# Mutating an antibody against the archaeal protein EYG25_03725

The target is the archaeal UPF0235 protein EYG25_03725: MAGAALQAIEGGTLLTLRVAPGASRDALGEFNEWRGALAVRVSTPASSGRANRALLKLLERELRLEPGSAELLCGHRSRSKQVRLPLPYDEATNRLAEALR

The starting antibody Fv, with heavy (HC) and light (LC) chains each numbered sequentially: VH: DVQLQESGPSLVKPSQTLSLTCSVTGDDIEYMIYSWIRKFPGNRLEYMGYVRRSGSAKYNPSLKSRISITRDTSKNQYYLDLNSVTTEDTATYYCANGLMHYWGQGTLVTVSA VL: DIVLTQSPATLSVTPGNSVSLSCRASQSVGQSLHWYQQKSHESPRLLIKYASSRASGIPSRFRGRGRGTRFRLSINSVETEDFGMYFCQQSVKSPRTFGGGTKLEIK

The two are predicted to dock like this:
């Protein structure tokens, strides 16, 4: 399930996301098997330019990463983003599964 | 969408420092990672490195301590400095996003006496 | 460093025929192997990511397969716009490395 959104990459694990800014709160959403992506909502308005910071902070909190350790490697301005997690693939899979239950 | 543009001198003399700028439009580089790549005559591509959000850099060991990659988030620019160049550093230099899905148009730098 | 060896170095083909390009890694890269096309005076263009997933806007005649150390890029019914250089690239170990390229040219 979550594994289709995760890929091995140098320095960690790449997580593919679909981001919806302007939500009522920051939250991890559901895995979209069709897109191979995890839905994520952020409350920060896209126009403030802070949506990327909110996204990375959410992931760092939910996956118990060191602050500032998640890295955005590819992303369109509003929706599709790819983030490197500083975790081996199996650990990233486990922590993501735990965060989604 | 995101656009990348390399700029800098097209001719550098041996032993000097090659300095290039990558200007990014359509994205905020504070939270995004960008890379430098070069293509030598004869079609060999070499990944050069990137700078992390922390400000520390990750470099290809083949460039040893000659390379410096920095950024200025207020100008939305990345910089490449390559010290002590030789004719072997003649190449087309590209900037690209972290996964190398988007590339600049490239800039040819010739190192010649 | 992980060395990627591409073969053949040059591949001559008549438009309409199909071809297959090879990339061999010196150690396993899993599926973290990508394919780029570069035409004269252009920047590299991503074709295939993670061995088999086409990048956005890439025609279905391009197909990738492989894992571990052996990878292939197939182009079914080659079109005139397909001529140029093709590079494989691994992203599993630092530094990222590219293959030496295959030149696809008209026969």
């Amino acid at each position: 399930m979550a594994g289709a959104a995760l890929q091995a990459i140098e320095g960690g694990t790449l997580l593919t996301l679909r981001v919806a800014p302007g939500a009522s709160r920051d939250a991890l959403g559901e895995f979209n098997e069709w897109r191979g992506a995890l839905a994520v909502r952020v409350s920060t308005p896209a126009s403030s330019g802070r949506a990327n910071r909110a996204l990375l902070k959410l992931l760092e909190r939910e996956l118990r990463l060191e602050p500032g350790s998640a890295e955005l490697l590819c992303g369109h301005r509003s929706r599709s983003k790819q983030v490197r997690l500083p975790l081996p693939y199996d650990e990233a899979t486990n922590r993501l599964a735990e965060a989604l239950r | 969408d995101v656009q990348l543009q390399e700029s800098g001198p097209s001719l550098v003399k041996p032993s000097q420092t090659l300095s290039l700028t990558c200007s990014v439009t359509g994205d905020d580089i504070e939270y995004m990672i960008y890379s430098w790549i070069r293509k030598f005559p004869g079609n060999r591509l070499e990944y050069m490195g990137y700078v992390r959000r922390s400000g520390s850099a990750k470099y290809n060991p083949s460039l040893k301590s000659r390379i410096s990659i920095t950024r200025d988030t207020s100008k939305n620019q990345y910089y490449l400095d390559l010290n002590s160049v030789t004719t072997e550093d003649t190449a087309t230099y590209y900037c690209a996003n972290g996964l190398m899905h988007y590339w600049g148009q490239g800039t040819l730098v010739t190192v010649s006496a | 460093d992980i060395v990627l060896t591409q073969s053949p170095a040059t591949l001559s083909v008549t438009p309409g025929n199909s071809v297959s390009l090879s990339c061999r890694a010196s150690q396993s890269v899993g599926q973290s192997l990508h394919w780029y096309q570069q035409k004269s005076h252009e920047s590299p263009r991503l074709l295939i990511k993670y061995a088999s997933s086409r990048a956005s806007g890439i025609p279905s005649r391009f197909r990738g397969r492989g894992r571990g150390t052996r990878f292939r890029l197939s182009i079914n019914s080659v079109e005139t716009e397909d001529f140029g250089m093709y590079f494989c690239q691994q992203s599993v170990k630092s530094p990222r490395t590219f293959g030496g390229g295959t030149k696809l040219e008209i026969k």

All structures and outcomes here are computed predictions, not experimental measurements.

## 1. HC Y31L, M32G and H101E

In CDR-H1, HC Y31 rests on target helix residues R53 and L56, and HC M32 on target L72 and C74. HC H101, in CDR-H3, also touches C74. Could these mutations boost binding?

Result: Yes, predicted binding improves, and this variant becomes the parent.

HC L31 adds target N52 and a backbone hydrogen bond to L72, while HC G32 only grazes L72. HC E101 keeps C74 and hydrogen-bonds to target H76 and the G75 backbone. Salt bridges form from HC D28 and E30 to target R53, and from HC R52 to target E71, although HC I33 and G98 lose backbone bonds. Smaller side chains may let CDR-H1 settle better, but no mutation can take sole credit.

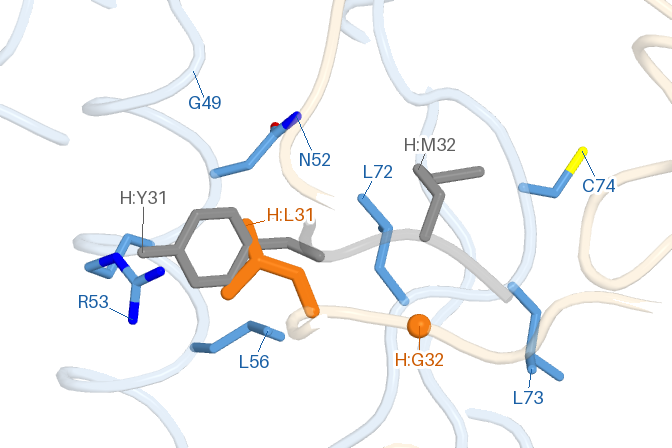
HC Y31L and M32G near target N52, R53, L56 and L72, with old side chains gray, new ones orange and target residues blue. Each close-up shows one of several predicted models, with close polar atoms joined by dashes; some don't hold up in repeat predictions, and the text doesn't count them.

## 2. HC R52F and E101Q

HC R52, in CDR-H2, pairs with target E71, and HC E101 bonds to target G75 and H76. Is this variant a stronger or weaker candidate?

Result: Much weaker, by prediction.

No reliable pose emerges. Both mutations remove a charge, and either could be responsible.

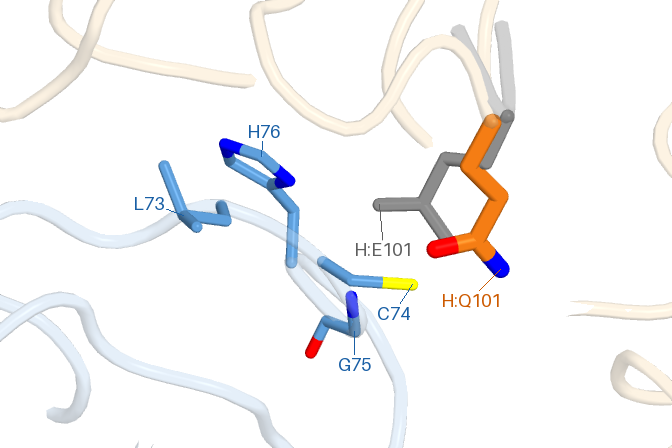
HC E101Q laid onto the parent's pose near target C74, G75 and H76.

## 3. HC R53K and LC Y50E

HC R53 forms a salt bridge with target E60 and hydrogen-bonds to the G68 and A70 backbone. LC Y50, in CDR-L2, lies against target I9 and L14. Gain, loss or no change?

Result: Essentially no predicted change, so the parent stays.

HC K53 preserves those bonds, suggesting that another long, positive side chain can serve. LC E50 keeps L14 but loses I9.

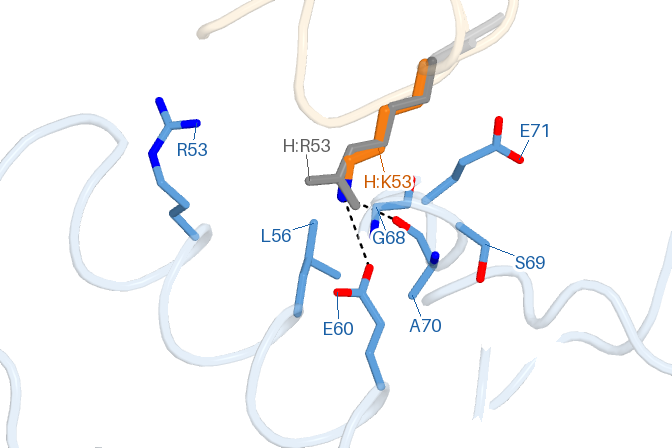
HC R53K near target E60, G68 and A70.

## 4. HC R53Y and L99W

HC R53 pairs with target E60. HC L99, in CDR-H3, touches target C74 and shares a backbone bond with L73. Is binding lost?

Result: Yes, predicted binding falls sharply.

The variant has no convincing pose. Tyrosine cannot replace the salt bridge, and tryptophan may crowd the target strand.

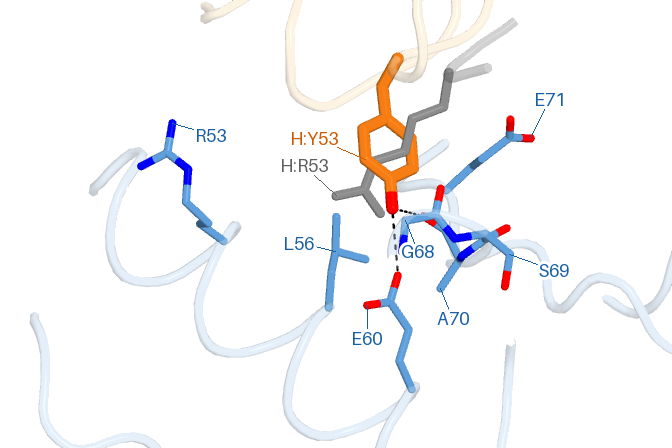
HC R53Y near target L56, E60 and E71.

## 5. HC G26S, HC R52Y and LC S32A

The HC G26 backbone bonds to target R77, HC R52 pairs with target E71, and LC S32 brushes target A8 and I9. Would dropping this variant mean missing a better binder?

Result: No, it is predicted to be far worse.

Its placement is uncertain. As in variant 2, an aromatic replaces HC R52, making the lost charge a suspect.

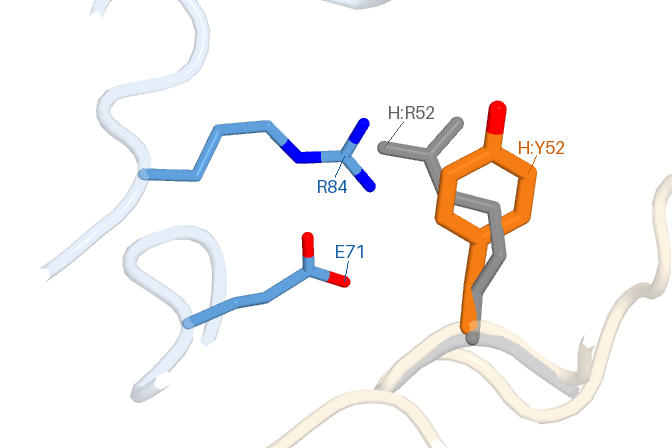
HC R52Y near target E71 and R84.

## 6. HC Y34S and R53L

HC Y34 grazes target H76, while HC R53 bonds to target E60, G68 and A70. Could these mutations strengthen binding?

Result: No, predicted binding drops steeply.

No dependable pose is found. Leucine's side chain offers neither charge nor hydrogen bonds, a plausible cause.

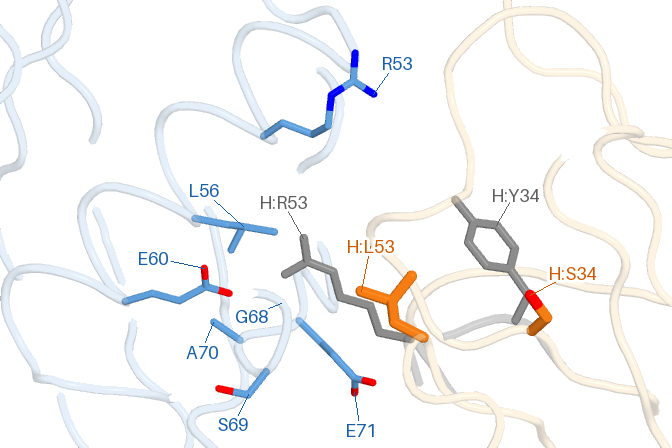
HC R53L and Y34S, with target E60, G68 and A70.

## 7. HC Y50F, LC Y50G and LC R96K

HC Y50 skims target E10 and R84, LC Y50 covers target I9 and L14, and LC R96 pairs with E10. Stronger or weaker?

Result: Weaker, the prediction says.

LC K96 keeps the salt bridge, but neither position 50 holds a steady contact. Glycine leaves the hydrophobic I9 and L14 patch uncovered, which may explain the decline.

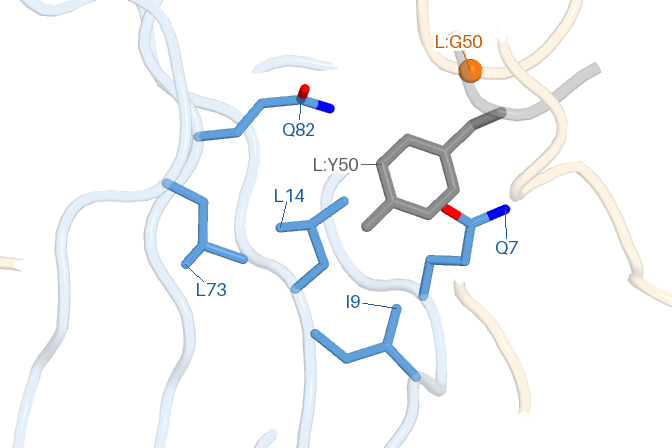
LC Y50G near target I9, L14 and Q82.

## 8. HC D27G, D28I and L31H

HC D27 touches target H76, HC D28 pairs with target R53, and HC L31 nestles against the target helix. Gain, loss or no change?

Result: A large predicted loss.

There is no trustworthy pose. Removing two acids and making a hydrophobic contact polar probably undermines CDR-H1.

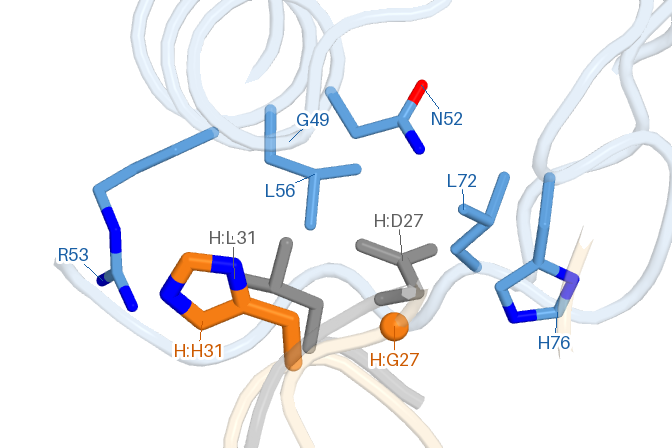
HC L31H and D27G laid onto the parent's pose near target R53, L56 and H76.

## 9. HC G32A, Y34I and Y50A

All three make only glancing contacts: HC G32 with target L72, HC Y34 with target H76, and HC Y50 with target E10 and R84. Is binding lost?

Result: Yes, modelled binding declines greatly.

The pose shifts, none of the new residues holds a contact, and HC L31 loses its backbone bond to target L72. These positions may help shape the binding loops.

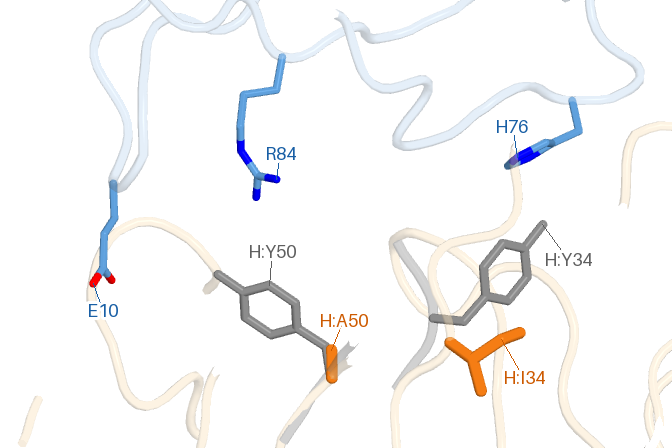
HC Y50A and Y34I, with target E10, H76 and R84.

## 10. HC D27T, R52Y and N97R

HC D27 and N97 both contact target H76, and HC R52 pairs with target E71. Would skipping this variant mean missing a better binder?

Result: No, it is expected to bind far worse.

The pose is unresolved. The E71 partner is again removed, and arginine may be too long beside H76.

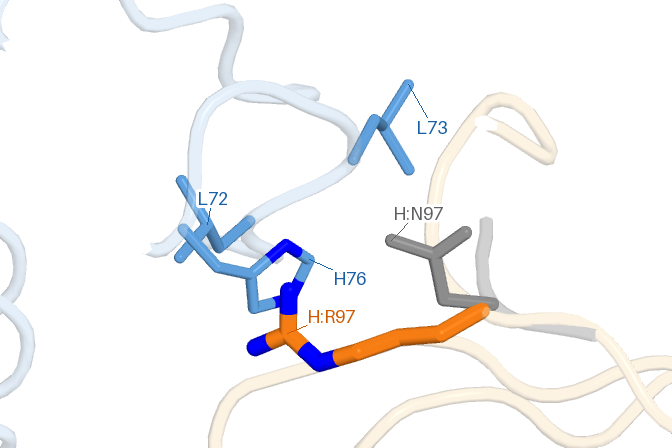
HC N97R laid onto the parent's pose near target L73 and H76.

## 11. HC G32S, R53Q and G98D

HC G32 and G98 lightly touch target L72 and L73, respectively, and HC R53 pairs with target E60. Could these mutations improve binding?

Result: No, predicted binding is much poorer.

No credible pose appears. Glutamine lacks the charge, and replacing the glycines may obstruct the target strand.

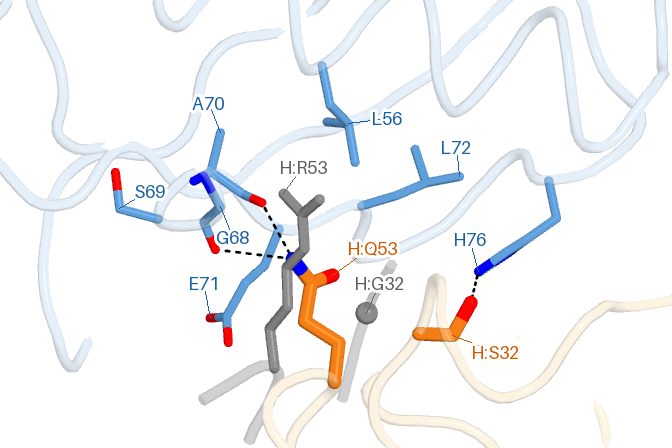
HC R53Q and G32S near target A70, E71 and L72.

## 12. HC G32V and LC S94N

HC G32 grazes target L72, and LC S94, in CDR-L3, grazes target E10. A stronger or weaker candidate?

Result: Far weaker in the model.

HC V32 now packs against target L72 and H76, while LC N94 remains marginal. The contacts do not explain the decline, though valine might strain a loop that favors glycine.

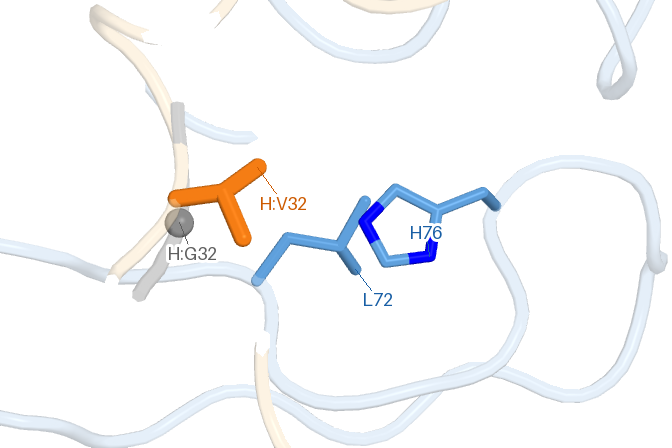
HC G32V near target L72 and H76.

## 13. HC R52W and Y102E

HC R52 pairs with target E71, and HC Y102 brushes target R77. Gain, loss or no change?

Result: A heavy predicted loss.

As with every aromatic tried at HC 52, no reliable pose results. That implicates the arginine, although it is never mutated alone.

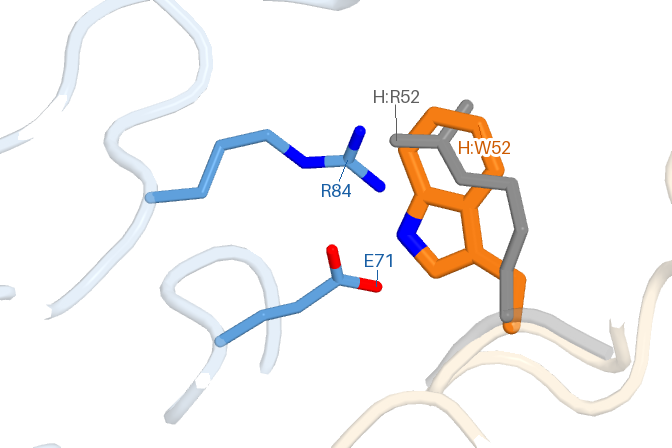
HC R52W near target E71 and R84.

## 14. HC D27L and L31W

HC D27 touches target H76, and HC L31 contacts target N52, R53 and L56. Is binding lost?

Result: Yes, predicted binding declines.

HC L27 still touches H76. HC W31 loses N52, and the bridges from HC D28 and E30 to target R53 disappear, perhaps displaced by the large ring.

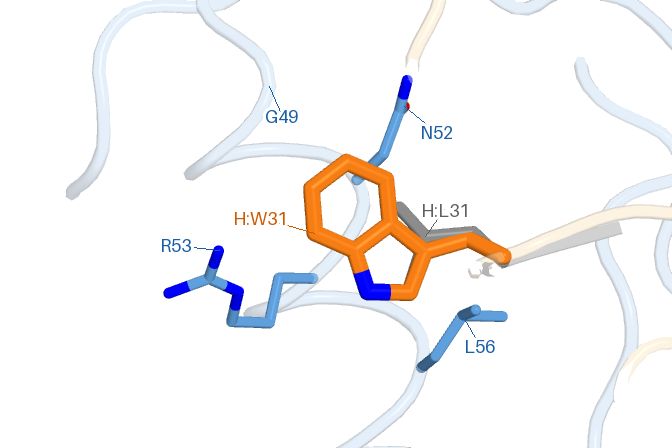
HC L31W near target N52, R53 and L56.

## 15. HC L31Y and LC Q31E

HC L31 sits against the target helix, and LC Q31 skims target Q7. Would leaving this variant out mean missing a better binder?

Result: No, it is predicted to bind worse.

LC E31 stays peripheral. Restoring HC Y31 costs the same N52 contact and salt bridges as tryptophan, suggesting that rings fit less well than leucine.

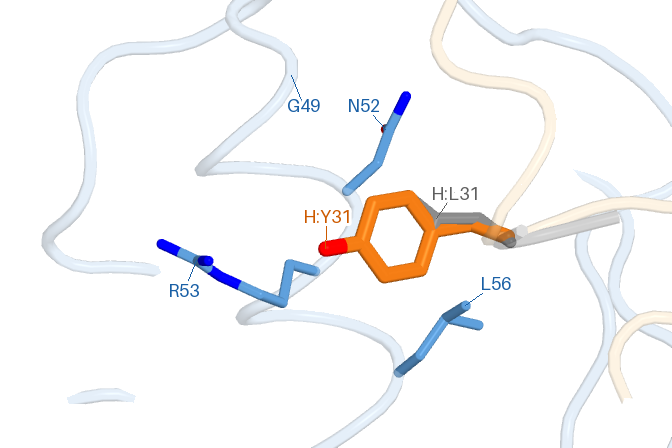
HC L31Y near target N52, R53 and L56.

## 16. HC L31S, HC R53Q and LC V92I

HC L31 contacts the target helix, HC R53 pairs with target E60, and LC V92 grazes target E10. Could these mutations boost binding?

Result: No, computed binding is far weaker.

The pose is uncertain, probably because hydrophobic packing and a salt bridge go together.

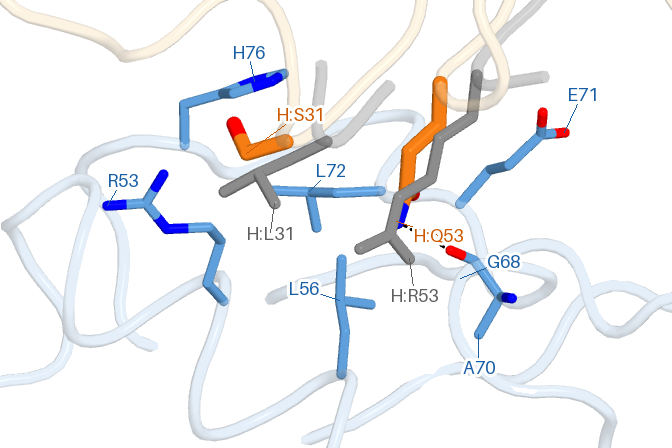
HC R53Q and L31S near target R53, L56 and E71.

## 17. HC M100L and LC V92L

HC M100, in CDR-H3, has no lasting target contact. LC V92, in CDR-L3, grazes target E10. Stronger or weaker?

Result: Stronger, by prediction, and this becomes the parent.

LC L92 reaches target I9, plausibly adding hydrophobic packing. HC L100 still makes no steady contact, but an indirect contribution remains possible.

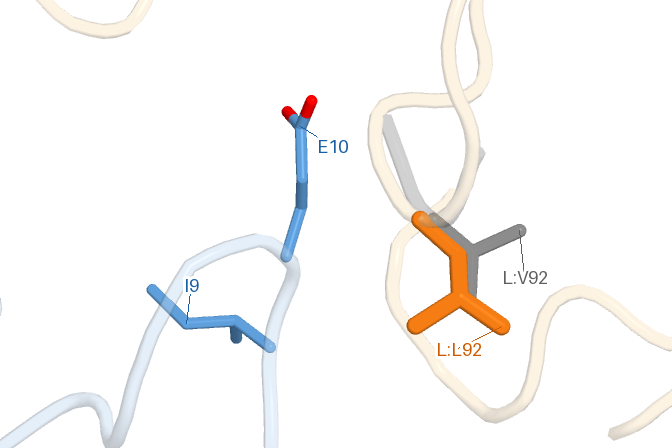
LC V92L near target I9 and E10.

## 18. HC Y34W and LC S91G

HC Y34 brushes target H76, and LC S91 brushes target E10. Gain, loss or no change?

Result: No real predicted change, so the parent stays.

HC W34 packs against H76, LC G91 makes a backbone bond with E10, and HC Y50 gains bonds to target E10 and R84. Losses, including the HC N97 bond to H76, may offset these gains.

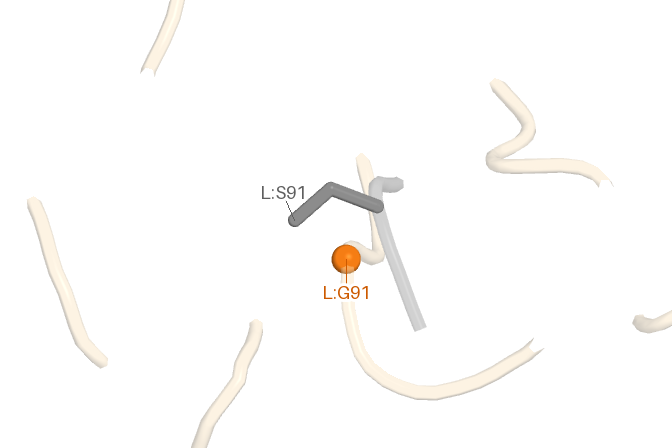
LC S91G, with no target residue close enough to be drawn.

## What this target favors

The best design is variant 17, carrying HC Y31L, M32G, M100L and H101E plus LC V92L: VH: DVQLQESGPSLVKPSQTLSLTCSVTGDDIELGIYSWIRKFPGNRLEYMGYVRRSGSAKYNPSLKSRISITRDTSKNQYYLDLNSVTTEDTATYYCANGLLEYWGQGTLVTVSA VL: DIVLTQSPATLSVTPGNSVSLSCRASQSVGQSLHWYQQKSHESPRLLIKYASSRASGIPSRFRGRGRGTRFRLSINSVETEDFGMYFCQQSLKSPRTFGGGTKLEIK

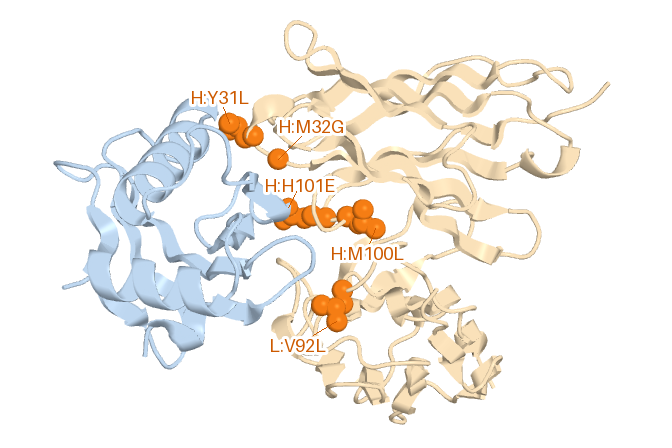
The final complex, with the target pale blue, the binder pale orange and mutated side chains as orange spheres.

Its modelled interface is moderately confident, and because mutations come in groups, individual roles remain inferences.

The predictions favor leucine at HC 31 against the target helix, with acidic HC D28 and E30 facing target R53. HC L31 and L99 hold the target strand at L72 and L73 through backbone bonds, and glycine is preferred at HC 32.

Target E71 and E60 appear to want positive partners: arginine at HC 52, and arginine or lysine at HC 53. Polar HC D27, N97 and E101 surround target H76. LC Y50 and L92 cover the hydrophobic patch around target I9, while HC K58 and LC R96 pair with target E10.

The predictions argue against aromatics at HC 31 or 52, neutral residues at HC 53, added bulk at HC 32 and removing the LC 50 side chain.